Interface mutations in an antibody Fv against a metal-binding protein

The target is a metal-binding protein from Gammaproteobacteria: MTSIKKYVLAGFLMTFLMVTGCTSEEKAESERDSNSTPKLLTSSSYNLYKSESCGCCEEWMEYMSDKGYHALIHHPKNLTAVKSSLGIDSEYQSCHTAVFENGYVMEGHVPAKFVTQFMNNPPDGALGLAVPGMPVGSPGMEMEGRFKPYNIYLLKKDGSTEVYASVESADQQ

The starting Fv, with heavy (H:) and light (L:) chains each numbered sequentially, is: VH: QVQLQESGPGLVKPSQTLSLTCSFSGFSSSARTLNFGWIRQPSGKGLEWLAHIYERDYKVYNPSLKSRLTISKDTSKNQVSLKITSVTAADTAVYFCAHINKALMSLDFWGQGTLVTVSS VL: DIQMTQSTSSLSASVGDRVTITCRASQSISNELNWYQQKPGKAVKLLIYYASQLQSGVPSRFSGSGSGTDYTLTISSLQQEDFATYFCQQNMDGLSTFGQGTKLEIK

Predicted structure:
Amino acid sequence: MTSIKKYVLAGFLMTFLMVTGCTSEEKAESERDSNSTPKLLTSSSYNLYKSESCGCCEEWMEYMSDKGYHALIHHPKNLTAVKSSLGIDSEYQSCHTAVFENGYVMEGHVPAKFVTQFMNNPPDGALGLAVPGMPVGSPGMEMEGRFKPYNIYLLKKDGSTEVYASVESADQQ
Amino acid sequence: QVQLQESGPGLVKPSQTLSLTCSFSGFSSSARTLNFGWIRQPSGKGLEWLAHIYERDYKVYNPSLKSRLTISKDTSKNQVSLKITSVTAADTAVYFCAHINKALMSLDFWGQGTLVTVSS
Amino acid sequence: DIQMTQSTSSLSASVGDRVTITCRASQSISNELNWYQQKPGKAVKLLIYYASQLQSGVPSRFSGSGSGTDYTLTISSLQQEDFATYFCQQNMDGLSTFGQGTKLEIK
Repeated sequence: MTSIKKYVLAGFLMTFLMVTGCTSEEKAESERDSNSTPKLLTSSSYNLYKSESCGCCEEWMEYMSDKGYHALIHHPKNLTAVKSSLGIDSEYQSCHTAVFENGYVMEGHVPAKFVTQFMNNPPDGALGLAVPGMPVGSPGMEMEGRFKPYNIYLLKKDGSTEVYASVESADQQ
Repeated sequence: QVQLQESGPGLVKPSQTLSLTCSFSGFSSSARTLNFGWIRQPSGKGLEWLAHIYERDYKVYNPSLKSRLTISKDTSKNQVSLKITSVTAADTAVYFCAHINKALMSLDFWGQGTLVTVSS
Repeated sequence: DIQMTQSTSSLSASVGDRVTITCRASQSISNELNWYQQKPGKAVKLLIYYASQLQSGVPSRFSGSGSGTDYTLTISSLQQEDFATYFCQQNMDGLSTFGQGTKLEIK
């Protein structure tokens, strides 16, 4: 699956009866921002970095779409270099990397519940969250009758880490 | 009010080391988390990427120039620096620094550039 | 290395024209393409990322399209301030390779 439909909010409601006898200047603030802090993606969209052939990455992406998060897909030639450029240490790496609003990273099969929780209240100094590897039963890694407990790690910008949440069963996801 | 300001020697003799500095300000994020690149443009020519520096001091160099390049970031001074050793006339160019937006994977803010001429 | 080719080095057009600037990659880059605008004496400006996504603050007359190896930047109604040189850049293997540039001259 190489194509992802990008969703932007359906267009503006156009008030066709608006008499412009008094032209209100409403194209306000968007024009002068070339030197401002870069704007991030919307809170419901993200950049997904994965190998082209990664099936569990696509399962996670579809799971996230069902939860209202929509990917712009990237297939970099060197995925490890992308992860390094984002500050993700090798011991926390997984099969895919998601980059969200404000540059926060979600490494691997992070449940949408925790993505939402994090994005609503990011800890100070946070880089993002990681689920190392591909734990059986995590989102996109479902296997009937099987679940391996796993930790979700908080990655900090200074390189330190701590446990963000422990997931003991599928109903905690 | 993001600002990037390159500074350099203007004129450098062949075989010397070219040293460039980019001072940055106006970012809402701390200097530690900011990512930058250096790009050059010979007169009337296209843009050539030289080096990137990412947070936690991860560095990437243009392979054709790697042996001559050193990029660094000084977070206490809000500066990014580039050195090019053993310069020749081929190194004459306008040198730009730019901020890397990792969410967009693009160079979203650039300095205005500084001209460096390599001449005997 | 992925090479980016802008086969047209210079293009002349009038205010109000629809202008298309093309960029070709030596191999498929799966929409990993940025467009930049360079004006003399001014900082380079990011216009488009991910082939078609408009950067904040860029006028809606600019748009990007394409896929695989072939990409275009379109200005739907050329304005006087759009006189500039336009560069494409691939980011498939990092922010490494620019096209040669297309200079847009307004008659």

All structures here are modeled, and the effects on binding are estimates that no experiment has tested.

In round 1, leucine in place of H:Tyr58 is a large predicted setback for binding. The CDR-H2 tyrosine rests against Ser84 and Ser85 in a target helix, whereas the variant cannot be placed reliably. The broad ring probably covers this surface better than a branched side chain.

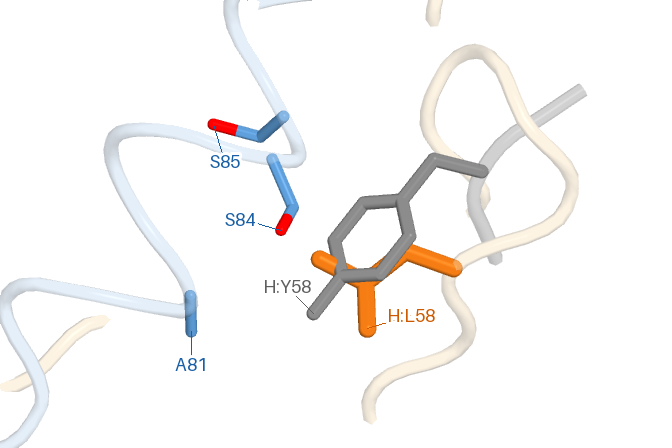
Leucine in place of H:Tyr58 near target Ser84 and Ser85, with the old side chain gray, the new one orange and target residues blue. In every panel, a dashed line is a polar contact in that particular model; the text goes by what most predictions agree on, which may be fewer bonds.

In round 2, tyrosine in place of H:Phe109 is expected to make binding neither stronger nor weaker. Neither ring makes a consistent target contact from this CDR-H3 position, and the parent sequence is unchanged.

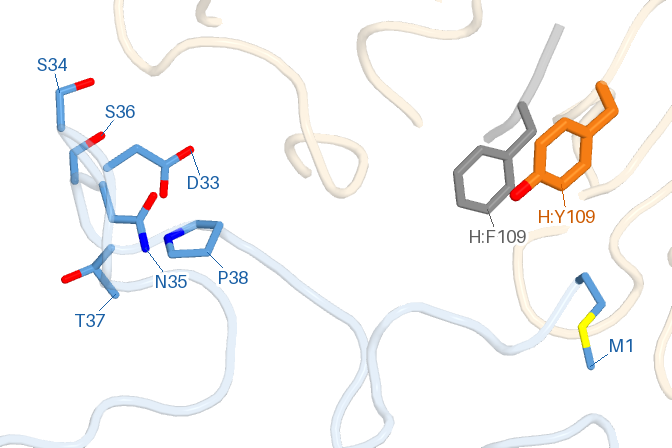
Tyrosine in place of H:Phe109, shown with target Asp33 through Pro38.

Round 3 combines tyrosine in place of H:Met105 with phenylalanine in place of L:Tyr50, and the computed effect is negative. The CDR-H3 methionine touches target Tyr49, while the CDR-L2 tyrosine lies along target strand residues Leu72 to His74 and hydrogen bonds to the Ile73 backbone. The variant's binding mode is uncertain. Losing the hydroxyl may cost that bond, but added bulk at H:105 could also be responsible.

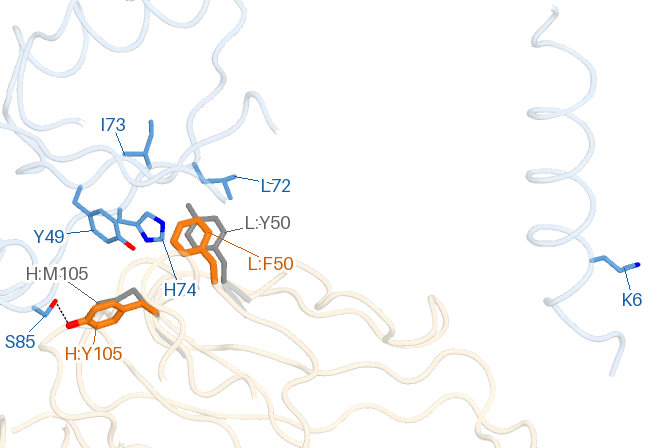
Phenylalanine in place of L:Tyr50 and tyrosine in place of H:Met105, with target Tyr49 and Leu72 through His74.

In round 4, tyrosine in place of L:Met92 gives greatly improved predicted binding. The CDR-L3 methionine contacts target Lys77; tyrosine covers both Pro76 and Lys77, and its backbone hydrogen bonds to that of Lys77. Aromatic rings sit well against proline, which may explain the gain. As the Fv shifts, H:Lys102 reaches target Gly103 and H:Met105 reaches target Leu86, while L:Tyr50 loses its packing against target Ile73. This variant becomes the parent sequence.

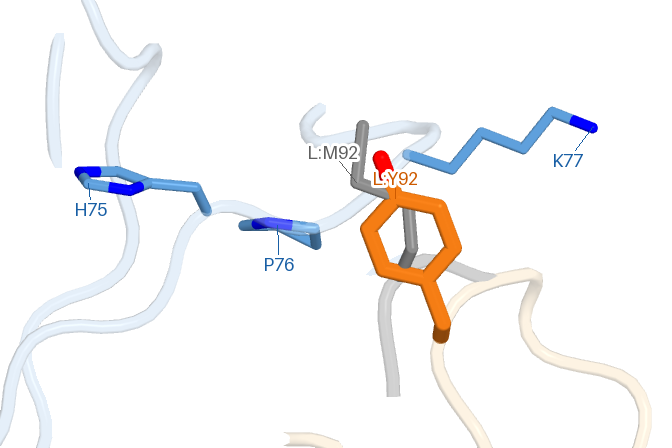
Tyrosine in place of L:Met92, with target Pro76 and Lys77.

Carrying glutamine in place of H:Met105 and leucine in place of L:Tyr92, the round 5 binder is predicted to attach far less firmly. The mutations replace a nonpolar side chain against target Tyr49 and Leu86 and remove the ring against target Pro76. No dependable complex emerges, and the two effects cannot be separated.

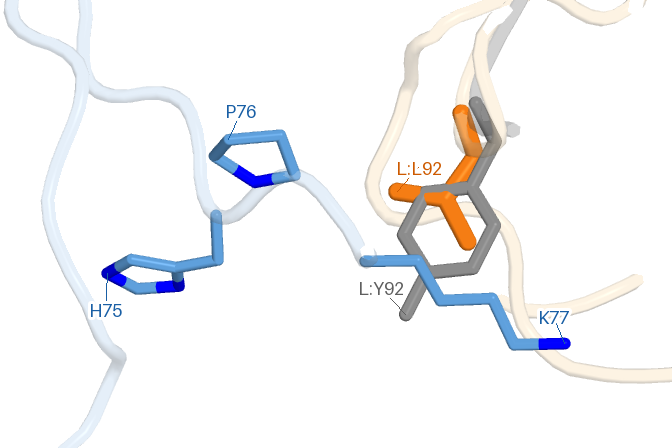
Leucine in place of L:Tyr92, with target Pro76 and Lys77.

In round 6, with leucine in place of H:Glu55, aspartate in place of L:Tyr92 and glutamate in place of L:Asp93, modeled recognition is about the same. Leucine settles against target Lys157, which H:Glu55 only grazes. L:Asp92 gives up target Pro76 but forms a salt bridge with Lys77 and a hydrogen bond to its backbone, and the longer L:Glu93 reaches target Asn78, Ala81 and Val82. These gains may offset the missing ring and the loss of the CDR-H3 contacts added in round 4. The parent sequence stays.

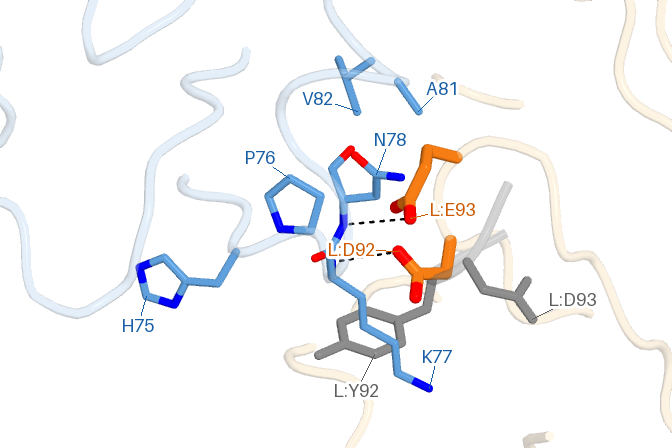
Aspartate in place of L:Tyr92 and glutamate in place of L:Asp93, with target Pro76, Lys77, Asn78, Ala81 and Val82.

Introduced in round 7, glutamine in place of L:Asp93 is a major setback for predicted binding. The aspartate only brushes target Lys77, yet the variant has no well-defined placement, so direct contacts explain little. A negative charge near the lysine may matter, consistent with the tolerance of glutamate in round 6.

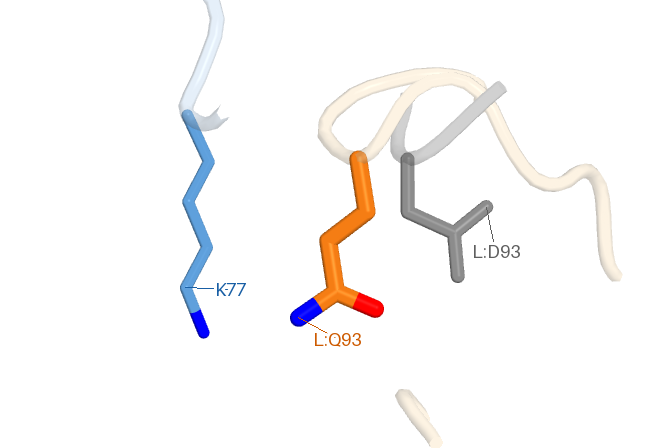
Glutamine in place of L:Asp93, with target Lys77.

In round 8, there is reason to expect that leucine in place of H:Glu55, together with methionine in place of L:Ser52, makes binding stronger. Leucine again turns a marginal contact with target Lys157 into packing, and H:Arg56 gains a hydrogen bond to that lysine's backbone and a contact with target Asp158. Neither residue at L:52 engages the target consistently, although this pairing does not isolate the leucine. Both mutations enter the parent sequence.

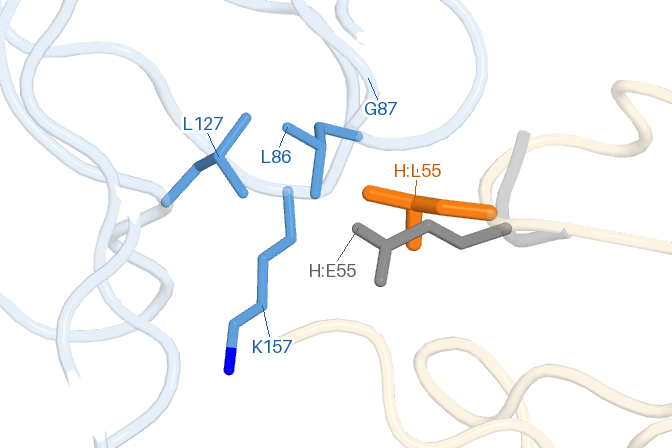
Leucine in place of H:Glu55 near target Leu86, Leu127 and Lys157, with the old binder overlaid on the new pose.

In round 9, the predicted effect of arginine in place of L:Gln53 is positive. Glutamine touches target Asn35 and Leu72, whereas arginine keeps only Leu72 as the Fv repositions. These contacts do not account for the gain. Arginine is carried forward.

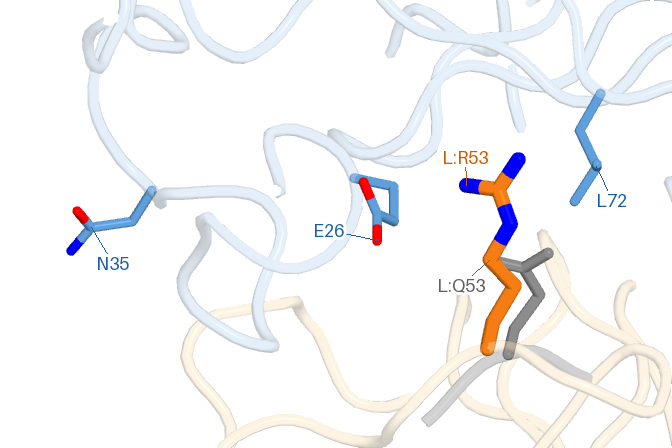
Arginine in place of L:Gln53, with target Glu26, Asn35 and Leu72.

In round 10, tryptophan in place of L:Arg53 gives poorer computed binding. The indole retains target Leu72 and adds Lys39, so extra contact alone is no guarantee of improvement. Its rigid bulk may force a less favorable orientation, and arginine remains.

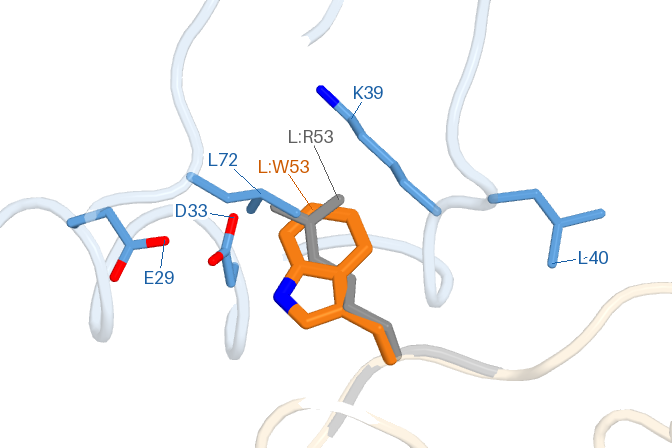
Tryptophan in place of L:Arg53 near target Lys39 and Leu72, with the old binder overlaid on the new pose.

With serine in place of H:Thr33, glutamate in place of H:Leu55 and leucine in place of L:Arg53, the round 11 binder is expected to attach more firmly. Serine keeps threonine's contact with target Lys157 and adds a hydrogen bond, and H:Arg32 now leans on the same lysine. Position H:55 leaves it for target Leu86, Gly87 and Leu127, with a main-chain hydrogen bond to the Ser85 backbone. L:Leu53 offers target Leu72 a nonpolar partner, while H:Arg56 loses target Asp158 and a bond to the Gly87 backbone. All three mutations join the parent sequence, though none can be credited alone.

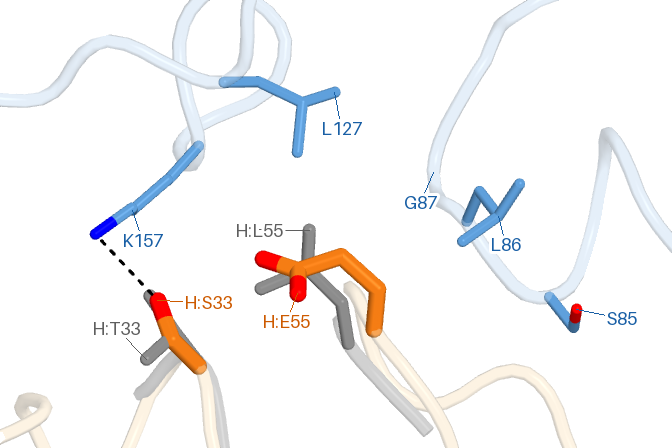
Glutamate in place of H:Leu55 and serine in place of H:Thr33, with target Ser85 through Gly87, Leu127 and Lys157.

In the round 12 variant, with tryptophan in place of H:Glu55, predicted recognition is much poorer. Tryptophan keeps glutamate's packing partners and adds target Lys157, but the hydrogen bond to Ser85 gives way to one with the Leu86 backbone. Despite some new contacts nearby, H:Ser33 loses its bond to target Lys157, H:Arg56 leaves target Gly159 and H:Met105 leaves target Leu86. The large ring appears to displace its neighbors at a site that accommodates glutamate or leucine.

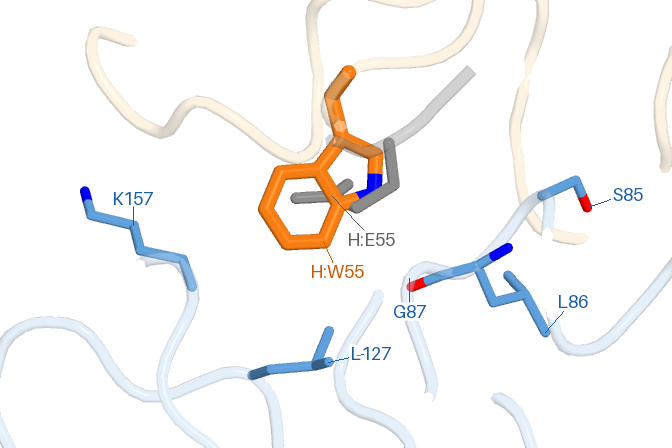
Tryptophan in place of H:Glu55, with target Ser85 through Gly87, Leu127 and Lys157.

Introduced together in round 13, aspartate in place of H:Arg32, tyrosine in place of H:Ser33 and aspartate in place of H:Arg56 are a severe predicted setback. In the parent sequence, the first two positions hold target Lys157, and H:Arg56 forms a salt bridge with target Asp89. The variant finds no reliable position. Repulsion from Asp89 and crowding around Lys157 are both plausible causes.

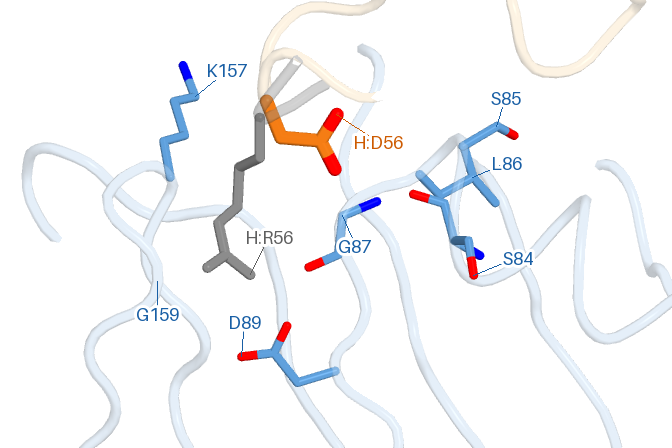
Aspartate in place of H:Arg56 near target Asp89 and Gly159, with the variant overlaid on the earlier design's pose.

In round 14, the computed effect of proline in place of H:Ser30 is roughly neutral. Both residues only skim target Lys157. H:Glu55 loses its bond to target Ser85 and its contacts with Gly87 and Leu127, suggesting that these are not essential. Proline is not adopted.

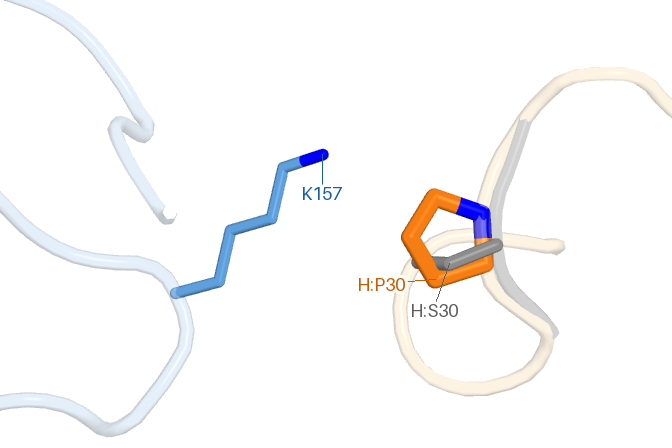
Proline in place of H:Ser30, with target Lys157.

The best design overall is the round 11 variant, which has a confidently modeled interface and is predicted to bind far better than the start. It differs from the start by H:Ser33, L:Met52, L:Leu53 and L:Tyr92: VH: QVQLQESGPGLVKPSQTLSLTCSFSGFSSSARSLNFGWIRQPSGKGLEWLAHIYERDYKVYNPSLKSRLTISKDTSKNQVSLKITSVTAADTAVYFCAHINKALMSLDFWGQGTLVTVSS VL: DIQMTQSTSSLSASVGDRVTITCRASQSISNELNWYQQKPGKAVKLLIYYAMLLQSGVPSRFSGSGSGTDYTLTISSLQQEDFATYFCQQNYDGLSTFGQGTKLEIK

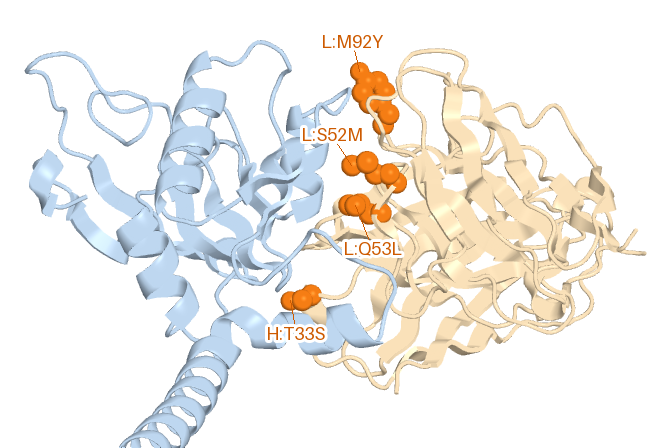
The final complex, with the target pale blue, the binder pale orange and side chains that differ from the start as orange spheres.

On the light chain, the predictions favor tyrosine at L:92 against target Pro76 and Lys77, the clearest single gain, with an acidic neighbor at L:93. Along target Leu72 to His74, the best model uses leucine at L:53 and hydrogen bonds from L:Tyr50 and the unvaried L:Glu32. On the heavy chain, the predictions favor an aromatic ring at H:58 over target Ser84 and Ser85, and a medium-sized residue at H:55. Combined mutations lend less direct support to a small hydroxyl side chain at H:33 for target Lys157, arginine at H:56 for target Asp89 and methionine at H:105 for target Leu86. The models disfavor tryptophan at H:55 or L:53, leucine at H:58, glutamine at L:93 and, more tentatively, a negative charge facing target Asp89.